Interviewer: The target is the HTH hxlR-type domain-containing protein from Herbaspirillum, possibly just one domain of it. Its sequence is: MPADAPARRRAPTGARTPHQASLQECPVARTLQLIGEWWTVLIVRDAFSGLTRFDQFRRSLDISPAILTKRLQALVDAGIMVRRRYNEHPPRDEYLLTESGRALRPVIAALRDWGEQHFGREQLEAEEQEHAQACVARR
The starting binder, a 76-residue minibinder, is: PPGSLSDAERAQFQRIQEQFLDDMGDPDATAAMAERAAEFEALLRDYERRGKLSPEERFELRQQLWFMRRMLRRRQ

Predicted structure:
């Protein structure tokens, strides 16, 4: 039976539940608190594709403006992106990856590599064949 | 490791990408988008064969090409 909490002095297990403490101390879980939301990872993916403007992200993701606004602001608050006003008339902003944000490159690459290996393998092979054939034809 | 792109070479890729992104906002520009994507791919393949790309540059340029191909697919 669990011991009474008031007697825990030397090495208290103090946490409310073990899984809650593990999630808070786990670097993976803490990372997911920043980028574990569905749209957030896709925004970062598209930033590595060269997108910087709100309308570019919106068109690429078919995401509501309200959700996109919140996700971009969260990325800025986390220090993963920075918002830069580069034109005043009309007002225009860019969202750029910081050094911390660019450090996510291996994470995006691993997700893509894993997904390519474990999803639609037959489809990926057909698309690669079609792509290779197109390259030869253009030589 | 292989050398990295010069500023002029980087600007060449950037110009093609910027044209693609501009055309992306025009519903009648699918043919122009396809032309930009093919131009980008040919240039990327040439630089890959010559070993001119760092691993980071190769990743980013391949990601840009993937994006262009994806957006073209959505136009069809």
């Amino acid at each position: 039976m669990p011991a009474d909490a008031p007697a825990r002095r030397r090495a208290p297990t103090g946490a409310r539940t073990p899984h809650q403490a593990s999630l808070q101390e786990c670097p993976v879980a803490r990372t997911l608190q920043l980028i574990g939301e569905w749209w957030t990872v896709l925004i970062v993916r598209d930033a590595f594709s060269g997108l910087t403007r709100f309308d570019q992200f919106r068109r690429s993701l078919d995401i509501s403006p309200a959700i996109l606004t919140k996700r971009l602001q969260a990325l800025v608050d986390a220090g993963i992106m920075v918002r830069r006003r580069y034109n005043e008339h009309p007002p225009r902003d860019e969202y750029l990856l910081t050094e911390s944000g660019r450090a996510l490159r291996p994470v995006i690459a691993a997700l893509r590599d894993w997904g390519e290996q474990h999803f639609g393998r037959e489809q990926l092979e057909a698309e690669e064949q079609e792509h290779a054939q197109a390259c030869v034809a253009r030589r | 490791p292989p050398g990295s792109l010069s500023d002029a070479e980087r600007a060449q890729f950037q110009r093609i990408q910027e044209q693609f992104l501009d055309d992306m906002g025009d519903p009648d520009a699918t043919a122009a988008m396809a032309e930009r994507a093919a131009e980008f791919e040919a240039l990327l393949r040439d630089y890959e064969r010559r070993g001119k790309l760092s691993p980071e540059e190769r990743f980013e340029l391949r990601q840009q090409l993937w994006f262009m191909r994806r957006m073209l697919r959505r136009r069809q």
Structures and binding effects alike are inferred here by computation; none of them has been observed. Step one is Phe59Asn, in the binder's third helix. What does Phe59 do before the change, and what follows?

Designer: Phe59 packs against four helix residues of the target: Phe48, Arg105, Ile108 and Ala109. The mutation is predicted to weaken binding by a wide margin, so the starting design stays as the reference, the best design so far and the one each new step is built on. The model finds no placement for Asn59 that it trusts, so there are no new contacts to read. The likely reason is polarity: Asn is smaller and polar, a poor substitute for an aromatic ring on a largely greasy patch.

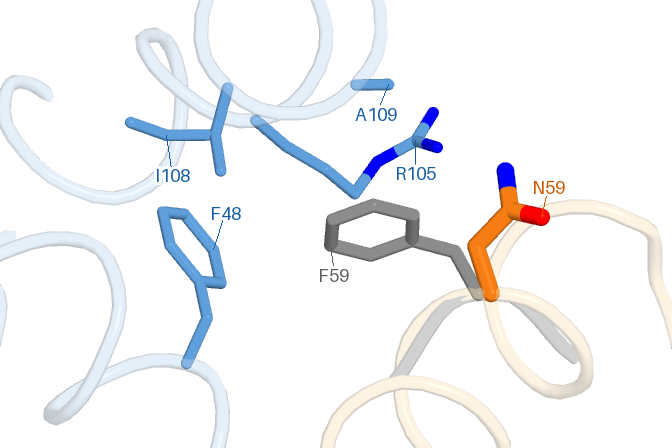
Phe59Asn, with the old side chain in gray, the new one in orange and the target's Phe48, Arg105, Ile108 and Ala109 in blue; the variant is laid onto the earlier design's pose. Here and below, any dashes link polar atoms that lie close in one sampled model; the text counts only contacts that most of the models share.

Interviewer: Step two is Gln63Thr, one helical turn further along. What is Gln63 touching?

Designer: It packs on the target's Phe48 and Ser49 and hydrogen-bonds to Ser49 and Arg112. With Thr there instead, predicted affinity falls sharply, and the reference is unchanged. The modelled complex is too uncertain to show what Thr63 touches. Size probably matters here, since Thr is shorter than Gln and less able to span those neighbors.

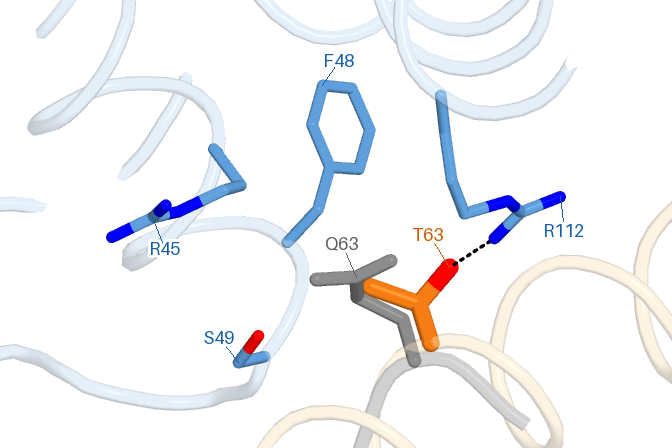
Gln63Thr beside the target's Arg45, Phe48, Ser49 and Arg112.

Interviewer: Step three is Trp66Gly, in the same helix. What does the Trp contribute, and how does Gly compare?

Designer: Trp66 packs on the target's Arg45. The Gly version is a poorer predicted binder, though the drop is smaller than in the two steps before, and the reference stays. Gly66 has no lasting contact with the target. Nearby, Gln63 trades its side-chain contacts with Ser49 for a backbone hydrogen bond to the same residue, Arg70 loses its hydrogen bond to the backbone of Ser60, and Met24 now packs on Arg59. The simplest inference is that Gly, having no side chain, cannot replace the broad surface of Trp.

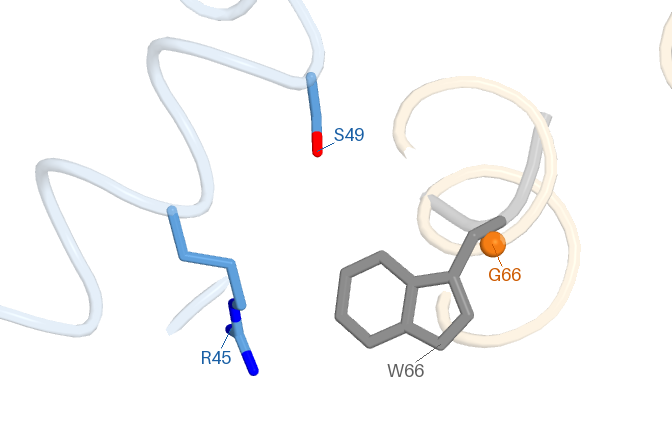
Trp66Gly near the target's Arg45 and Ser49.

Interviewer: Step four is another change to Gly, Glu56Gly, near the start of helix 3. What does Glu56 hold on to?

Designer: It packs on the target's Arg105. Removing its side chain leaves predicted affinity about where it was, and the reference is kept. Gly56 only grazes Arg105. In this version of the design, the Glu56 contact seems to add little, perhaps because Phe59 also covers Arg105.

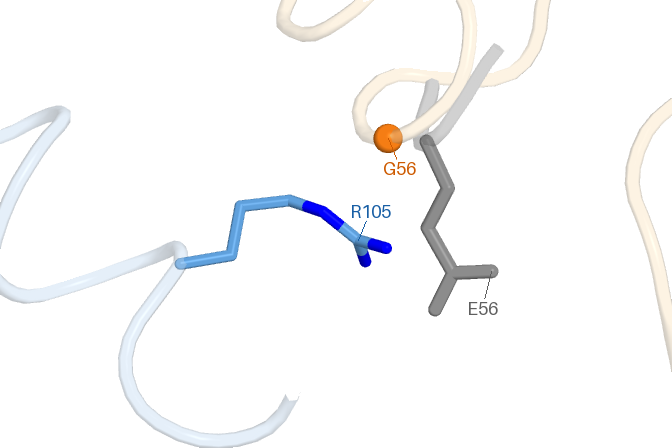
Glu56Gly beside the target's Arg105.

Interviewer: Step five combines three binder mutations: Arg45Leu in helix 2, with Phe67Tyr and Arg74Glu in helix 3. What are those residues doing in the reference?

Designer: The binder's own Arg45 has no lasting contact with the target. Phe67 packs on the target's Ser49, Leu51 and Ser60, and Arg74 hydrogen-bonds to the backbone of Arg59 and Ser60. Together the three mutations are expected to hurt binding badly, so the reference holds. No reliable pose emerges for any of the new side chains. Arg74Glu, which reverses a charge at a contact position, is a reasonable suspect, but nothing here separates it from the other two.

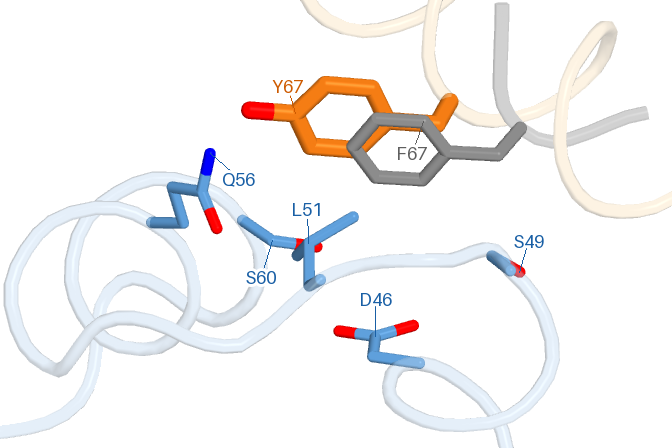
Phe67Tyr with the target's Asp46, Ser49, Leu51, Gln56 and Ser60.

Interviewer: Step six is also a trio: Glu41Arg in helix 2, and Glu60Lys and Phe67Val in helix 3. Where do they start from?

Designer: Glu41 makes no steady contact. Glu60 forms a salt bridge with the target's Arg102, and Phe67 has the same packing as before. The combination is predicted to diminish binding greatly, and the reference does not move. Again the model cannot place the new residues with confidence. Lys60 would set a positive charge near a positively charged part of the target, which may contribute, but the blame cannot be divided among the three.

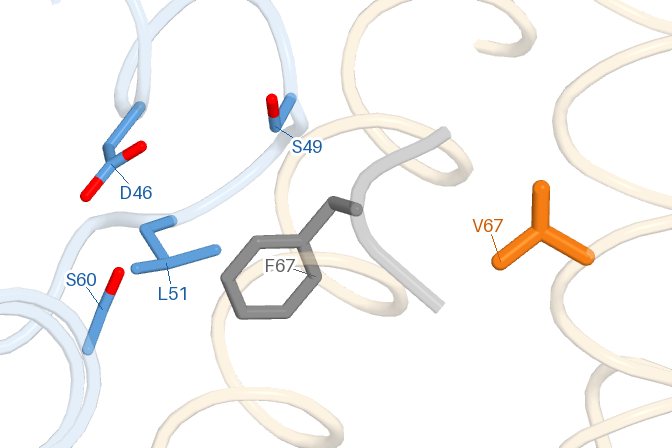
Phe67Val, laid onto the earlier design's pose, with the target's Asp46, Ser49, Leu51 and Ser60.

Interviewer: Step seven returns to that position alone, with Glu60Asp. The charge is the same and the side chain is shorter. Does it matter?

Designer: It does: predicted affinity rises, and the Asp60 design becomes the new reference. The salt bridge moves from the target's Arg102 to its Arg105. A shorter acid may simply suit that partner better, though that is an inference from a single contact change.

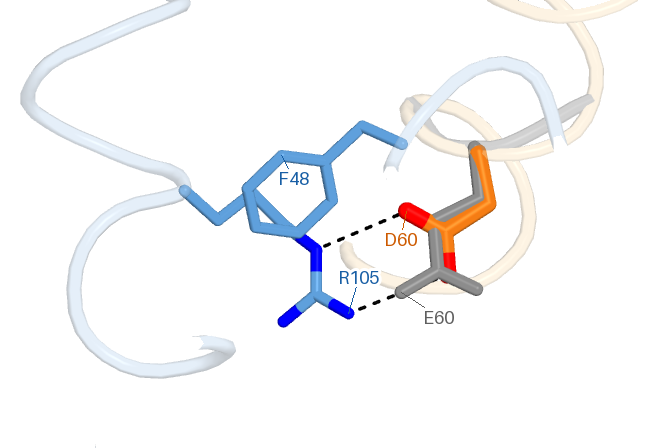
Glu60Asp beside the target's Phe48 and Arg105, with the old binder laid onto the new pose.

Interviewer: Step eight, on the Asp60 design, pairs Phe67Ile with Arg73Lys, both in helix 3. What is at stake?

Designer: Phe67 still packs on the target's Ser49, Leu51 and Ser60, while Arg73 makes only slight contact with Glu128. The pair is a poorer predicted binder, so the reference remains the Asp60 design. Ile67 keeps Ser49 and Leu51 but loses Ser60, and Lys73 has no steady partner. Gln63 also gives up its packing on Phe48 and gains a backbone hydrogen bond to Ser49. Ile is smaller than Phe and lacks its flat ring, which may explain part of the loss.

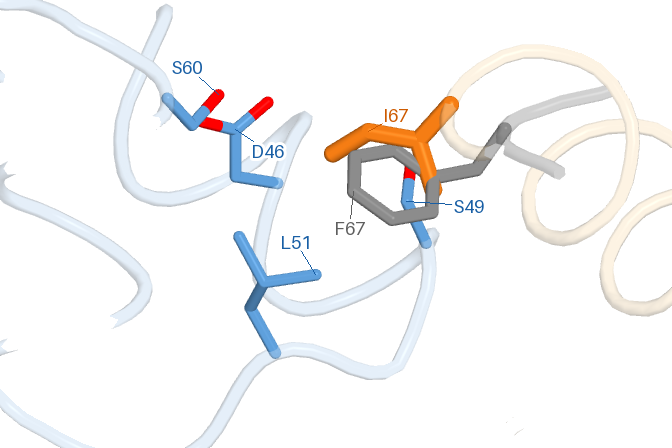
Phe67Ile with the target's Asp46, Ser49, Leu51 and Ser60.

Interviewer: Step nine has three helix 3 mutations: Glu56Pro, Gln64Asp and Arg70Ser. What do the old residues touch now?

Designer: Glu56 packs on the target's Arg105 and, in this reference, also forms a salt bridge with it. Gln64 packs on Ser49. Arg70 hydrogen-bonds to both the side chain and the backbone of Ser60, despite sitting close to the like-charged Arg45 of the target. The triple change is predicted to weaken binding severely, and the reference stands. The new contacts cannot be read with any confidence. Ser70 is too short to stand in for Arg, a plausible part of the problem, but the three changes are not separated.

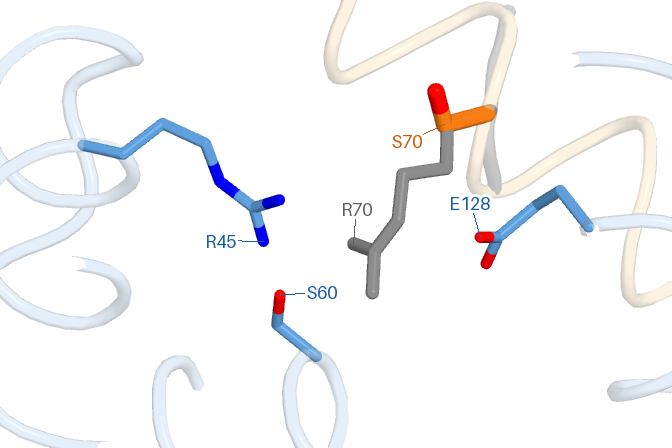
Arg70Ser, laid onto the earlier design's pose, with the target's Arg45, Ser60 and Glu128.

Interviewer: Step ten is Phe59Tyr, Gln64Asn and Arg70Tyr. Phe59 sits on the target's Phe48, Arg105, Ile108 and Ala109, and the other two have the contacts you just described. What does the prediction say?

Designer: Predicted affinity falls heavily, and the reference is retained. As in the previous step, the model offers no dependable interface. Tyr70 lacks the positive charge of Arg, and Tyr59 adds a polar group to a greasy contact. Either could matter, and this combination cannot say which.

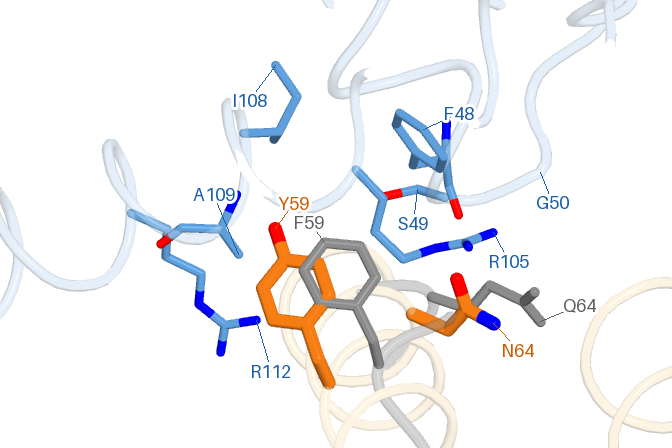
Phe59Tyr and Gln64Asn among the target's Phe48, Ser49, Gly50, Arg105, Ile108, Ala109 and Arg112.

Interviewer: Step eleven goes to the end of helix 3, with Arg73Phe and Arg74Lys. What are they giving up?

Designer: Arg73 has its slight contact with the target's Glu128, and Arg74 hydrogen-bonds to the backbone of Arg59 and Ser60. The double mutant is expected to hurt binding, by a plain rather than a large amount, and is not carried forward. Lys74 keeps both hydrogen bonds and adds a salt bridge with the target's Asp62, while Phe73 has no lasting contact. Losing a positive charge near Glu128 may outweigh the new salt bridge.

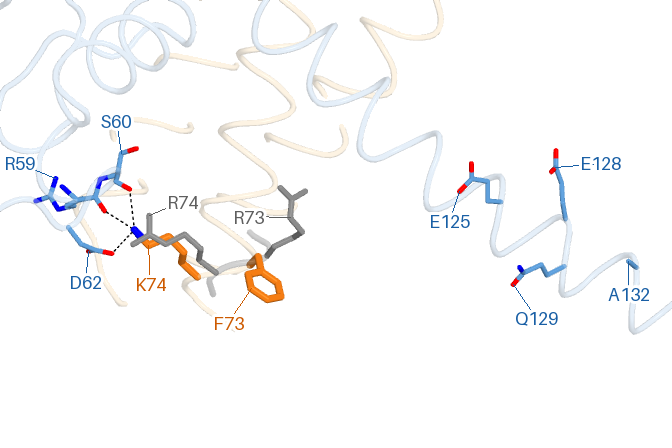
Arg74Lys and Arg73Phe near the target's Arg59, Ser60, Asp62, Glu125, Glu128, Gln129 and Ala132.

Interviewer: Step twelve is Pro55Glu with Gln63Met. Pro55 is at the start of helix 3 with no steady target contact, and Gln63 has its packing and hydrogen bonds to Ser49 and Arg112. What happens?

Designer: The pair is a better predicted binder and becomes the reference. The binder shifts in its pose. Glu55 still touches nothing steadily, and residue 63 keeps only a hydrogen bond from its backbone to the target's Ser49. On paper that is fewer contacts, so the contacts don't explain the gain, and neither mutation can claim it alone.

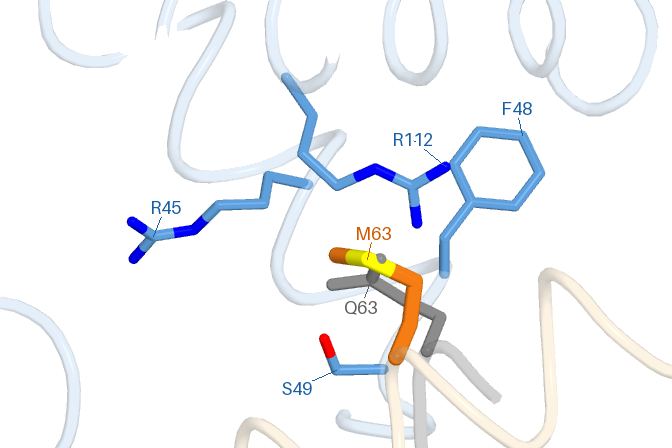
Gln63Met beside the target's Arg45, Phe48, Ser49 and Arg112.

Interviewer: Step thirteen puts a charge at that same position: Met63Glu, together with Arg62Glu and Arg74Lys. What is the starting point?

Designer: Met63 has its backbone hydrogen bond to Ser49, Arg62 has no steady contact, and Arg74 holds the backbone of Arg59 and Ser60. The trio is predicted to diminish binding strongly, so the Met63 design stays the reference. Yet the contacts look richer. Glu63 keeps the backbone hydrogen bond and both packs on and forms a salt bridge with the target's Arg112, which Glu62 lightly touches. Lys74 pairs with Asp62, and Arg70 with Asp46. The pose shifts, and Phe67 loses Ser60. That one loss hardly accounts for so large a drop, which remains unexplained.

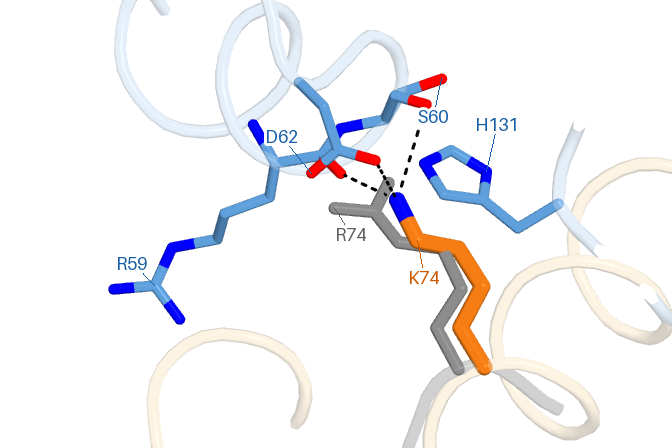
Arg74Lys with the target's Arg59, Ser60, Asp62 and His131.

Interviewer: Step fourteen is a single mutation in helix 2, Glu48Leu. Is Glu48 near the target at all?

Designer: It has no steady contact with it. Predicted affinity is essentially unchanged, and the reference is kept. Leu48 makes no steady contact either, although the pose shifts somewhat. A position this detached from the target probably has little direct say in binding.

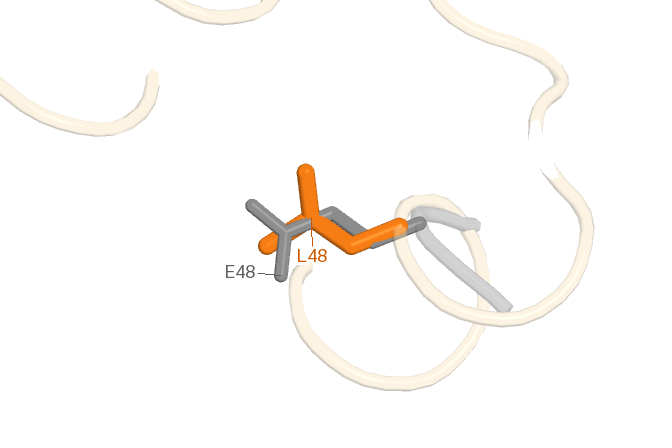
Glu48Leu, with the old binder laid onto the new pose and no target residue close enough to be drawn.

Interviewer: Step fifteen changes Gln17Asn in helix 1, plus Arg62Glu and Phe67His in helix 3. What do those three do beforehand?

Designer: Gln17 hydrogen-bonds to the backbone of the target's Ser49, Arg62 has no steady contact, and Phe67 packs on Ser49, Leu51 and Ser60. The set is predicted to boost binding, and it becomes the reference. Asn17 preserves the hydrogen bond and Glu62 stays free of steady contacts. His67 keeps its packing on Ser49 and Leu51 but now meets Ser60 through a hydrogen bond. An aromatic ring that is also polar seems to suit that mixed spot, though the gain belongs to the trio.

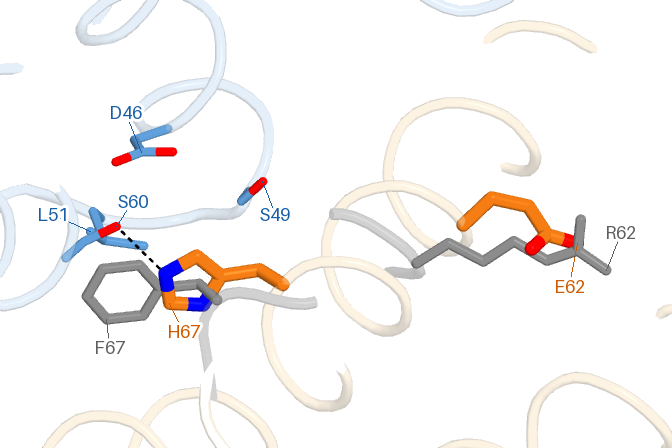
Phe67His and Arg62Glu with the target's Asp46, Ser49, Leu51 and Ser60.

Interviewer: Step sixteen is Arg15Ala in helix 1, Glu39Gln in helix 2 and Arg74Lys in helix 3. Which of these residues meet the target?

Designer: Only Arg74, which now hydrogen-bonds to the backbone of Ser60. The result is a predicted tie, so the reference is not replaced. Ala15 and Gln39 make no steady contact. Lys74 keeps the hydrogen bond and again adds a salt bridge with the target's Asp62, with no visible benefit to the combination. Lys and Arg carry the same charge, which may be why the exchange is tolerated here.

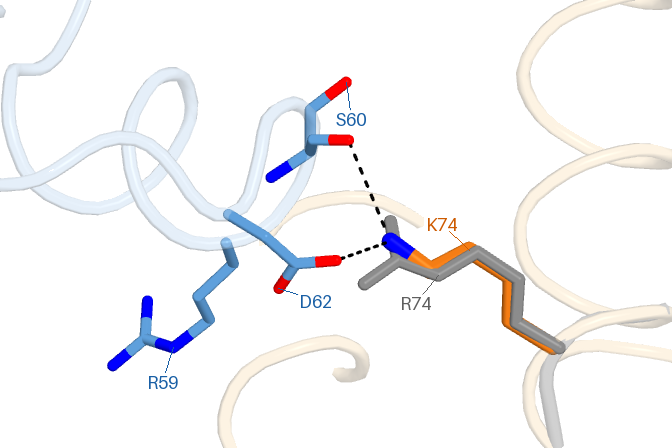
Arg74Lys with the target's Arg59, Ser60 and Asp62, the old binder laid onto the new pose.

Interviewer: Step seventeen is Phe59Tyr by itself. In this reference Phe59 packs on the target's Phe48, Arg105, Ile108, Ala109 and Arg112. What does one hydroxyl do?

Designer: A great deal: the mutation is predicted to weaken binding by a large margin, and the reference keeps Phe59. Tyr59 packs only on Ala109 and hydrogen-bonds to Asp113, while Met24 picks up packing on Gln56. The new hydrogen bond apparently does not repay the lost packing, which fits the idea that this pocket disfavors a polar group.

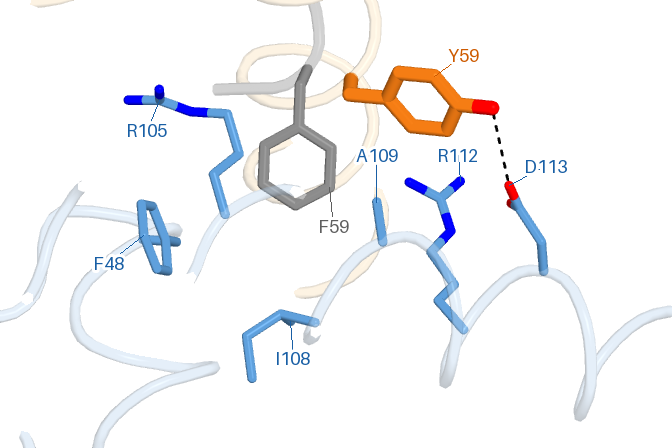
Phe59Tyr among the target's Phe48, Arg105, Ile108, Ala109, Arg112 and Asp113.

Interviewer: Step eighteen is Phe40His and Arg45Lys in helix 2, with Asp60Glu in helix 3. What do the originals contact?

Designer: Phe40 and the binder's Arg45 have no steady target contact, and Asp60 has its salt bridge with the target's Arg105. Predicted affinity stays level, and the reference is unchanged. His40 and Lys45 remain without steady contacts. Glu60 loses the salt bridge and merely brushes Phe48, while Met63 gains packing on Ser49. That new packing may offset the lost salt bridge, but with three changes at once this is only a guess.

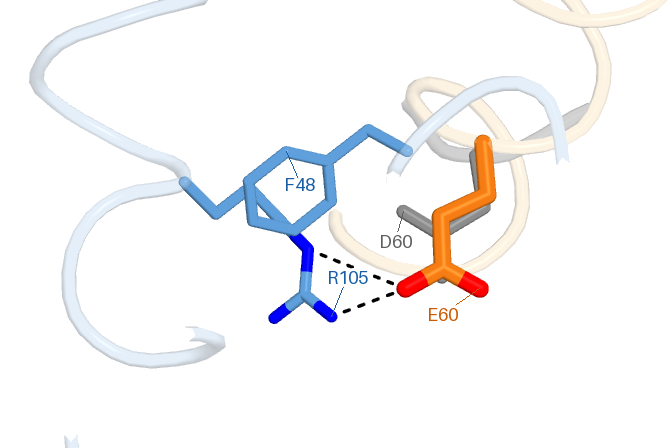
Asp60Glu beside the target's Phe48 and Arg105.

Interviewer: So which design stands as the overall best?

Designer: The one from step fifteen, carrying Gln17Asn, Pro55Glu, Glu60Asp, Arg62Glu, Gln63Met and Phe67His. It is a far better predicted binder than the start, and its modelled interface is confident. Its sequence is: PPGSLSDAERAQFQRINEQFLDDMGDPDATAAMAERAAEFEALLRDYERRGKLSEEERFDLEMQLWHMRRMLRRRQ

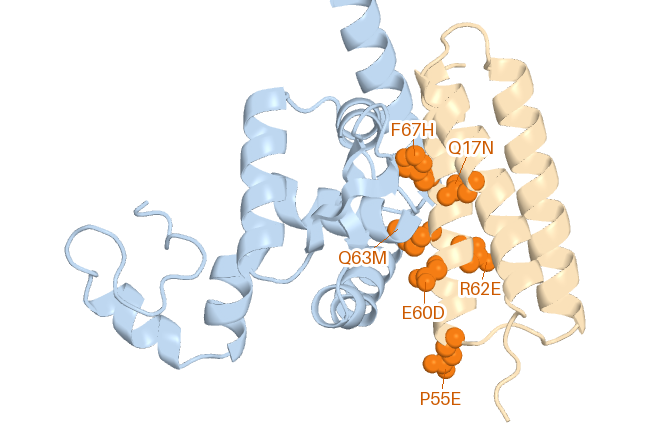
The whole final complex, with the target in pale blue, the binder in pale orange and the side chains that differ from the start shown as orange spheres.

Interviewer: What, then, does this target want from a binder?

Designer: The predictions favor a third helix that carries most of the interface, with a greasy aromatic at its center. Position 59 is the clearest case: Phe fits against Phe48, Ile108, Ala109 and the neighboring arginines, and Asn and Tyr, each tried alone, both cost a great deal. Position 66 favors a large side chain such as Trp against the target's Arg45.

Around Arg105, acidic side chains make sense. Asp60 helps on its own, although Glu60 does about as well in a later combination, and Glu56 could be cut to Gly in the starting design with little effect. Reversing the charge at 60 appears only in a failing trio, so caution there rests mostly on chemistry.

Position 63 disfavors the short Thr. Met is the best choice seen, but it arrived with Pro55Glu, and Glu63 fell in mixed company despite its salt bridge. At 67, His is favored as part of a trio, while Ile, Val and Tyr all appear in weaker combinations, so being aromatic is not enough to guarantee success. Arg70 is best kept for its hydrogen bonds to Ser60, since Ser and Tyr both sat in combinations that dropped sharply. Arg73 is worth keeping too, with similar doubt. At 74, Lys holds the contacts of Arg, but its extra salt bridge never brings a visible gain. In helix 1, a side chain such as Asn17 that can hydrogen-bond to the backbone of Ser49 is a sound choice.

The broader caution is to avoid polar groups at 59, lost bulk at 66, and counting contacts as if each one were a gain.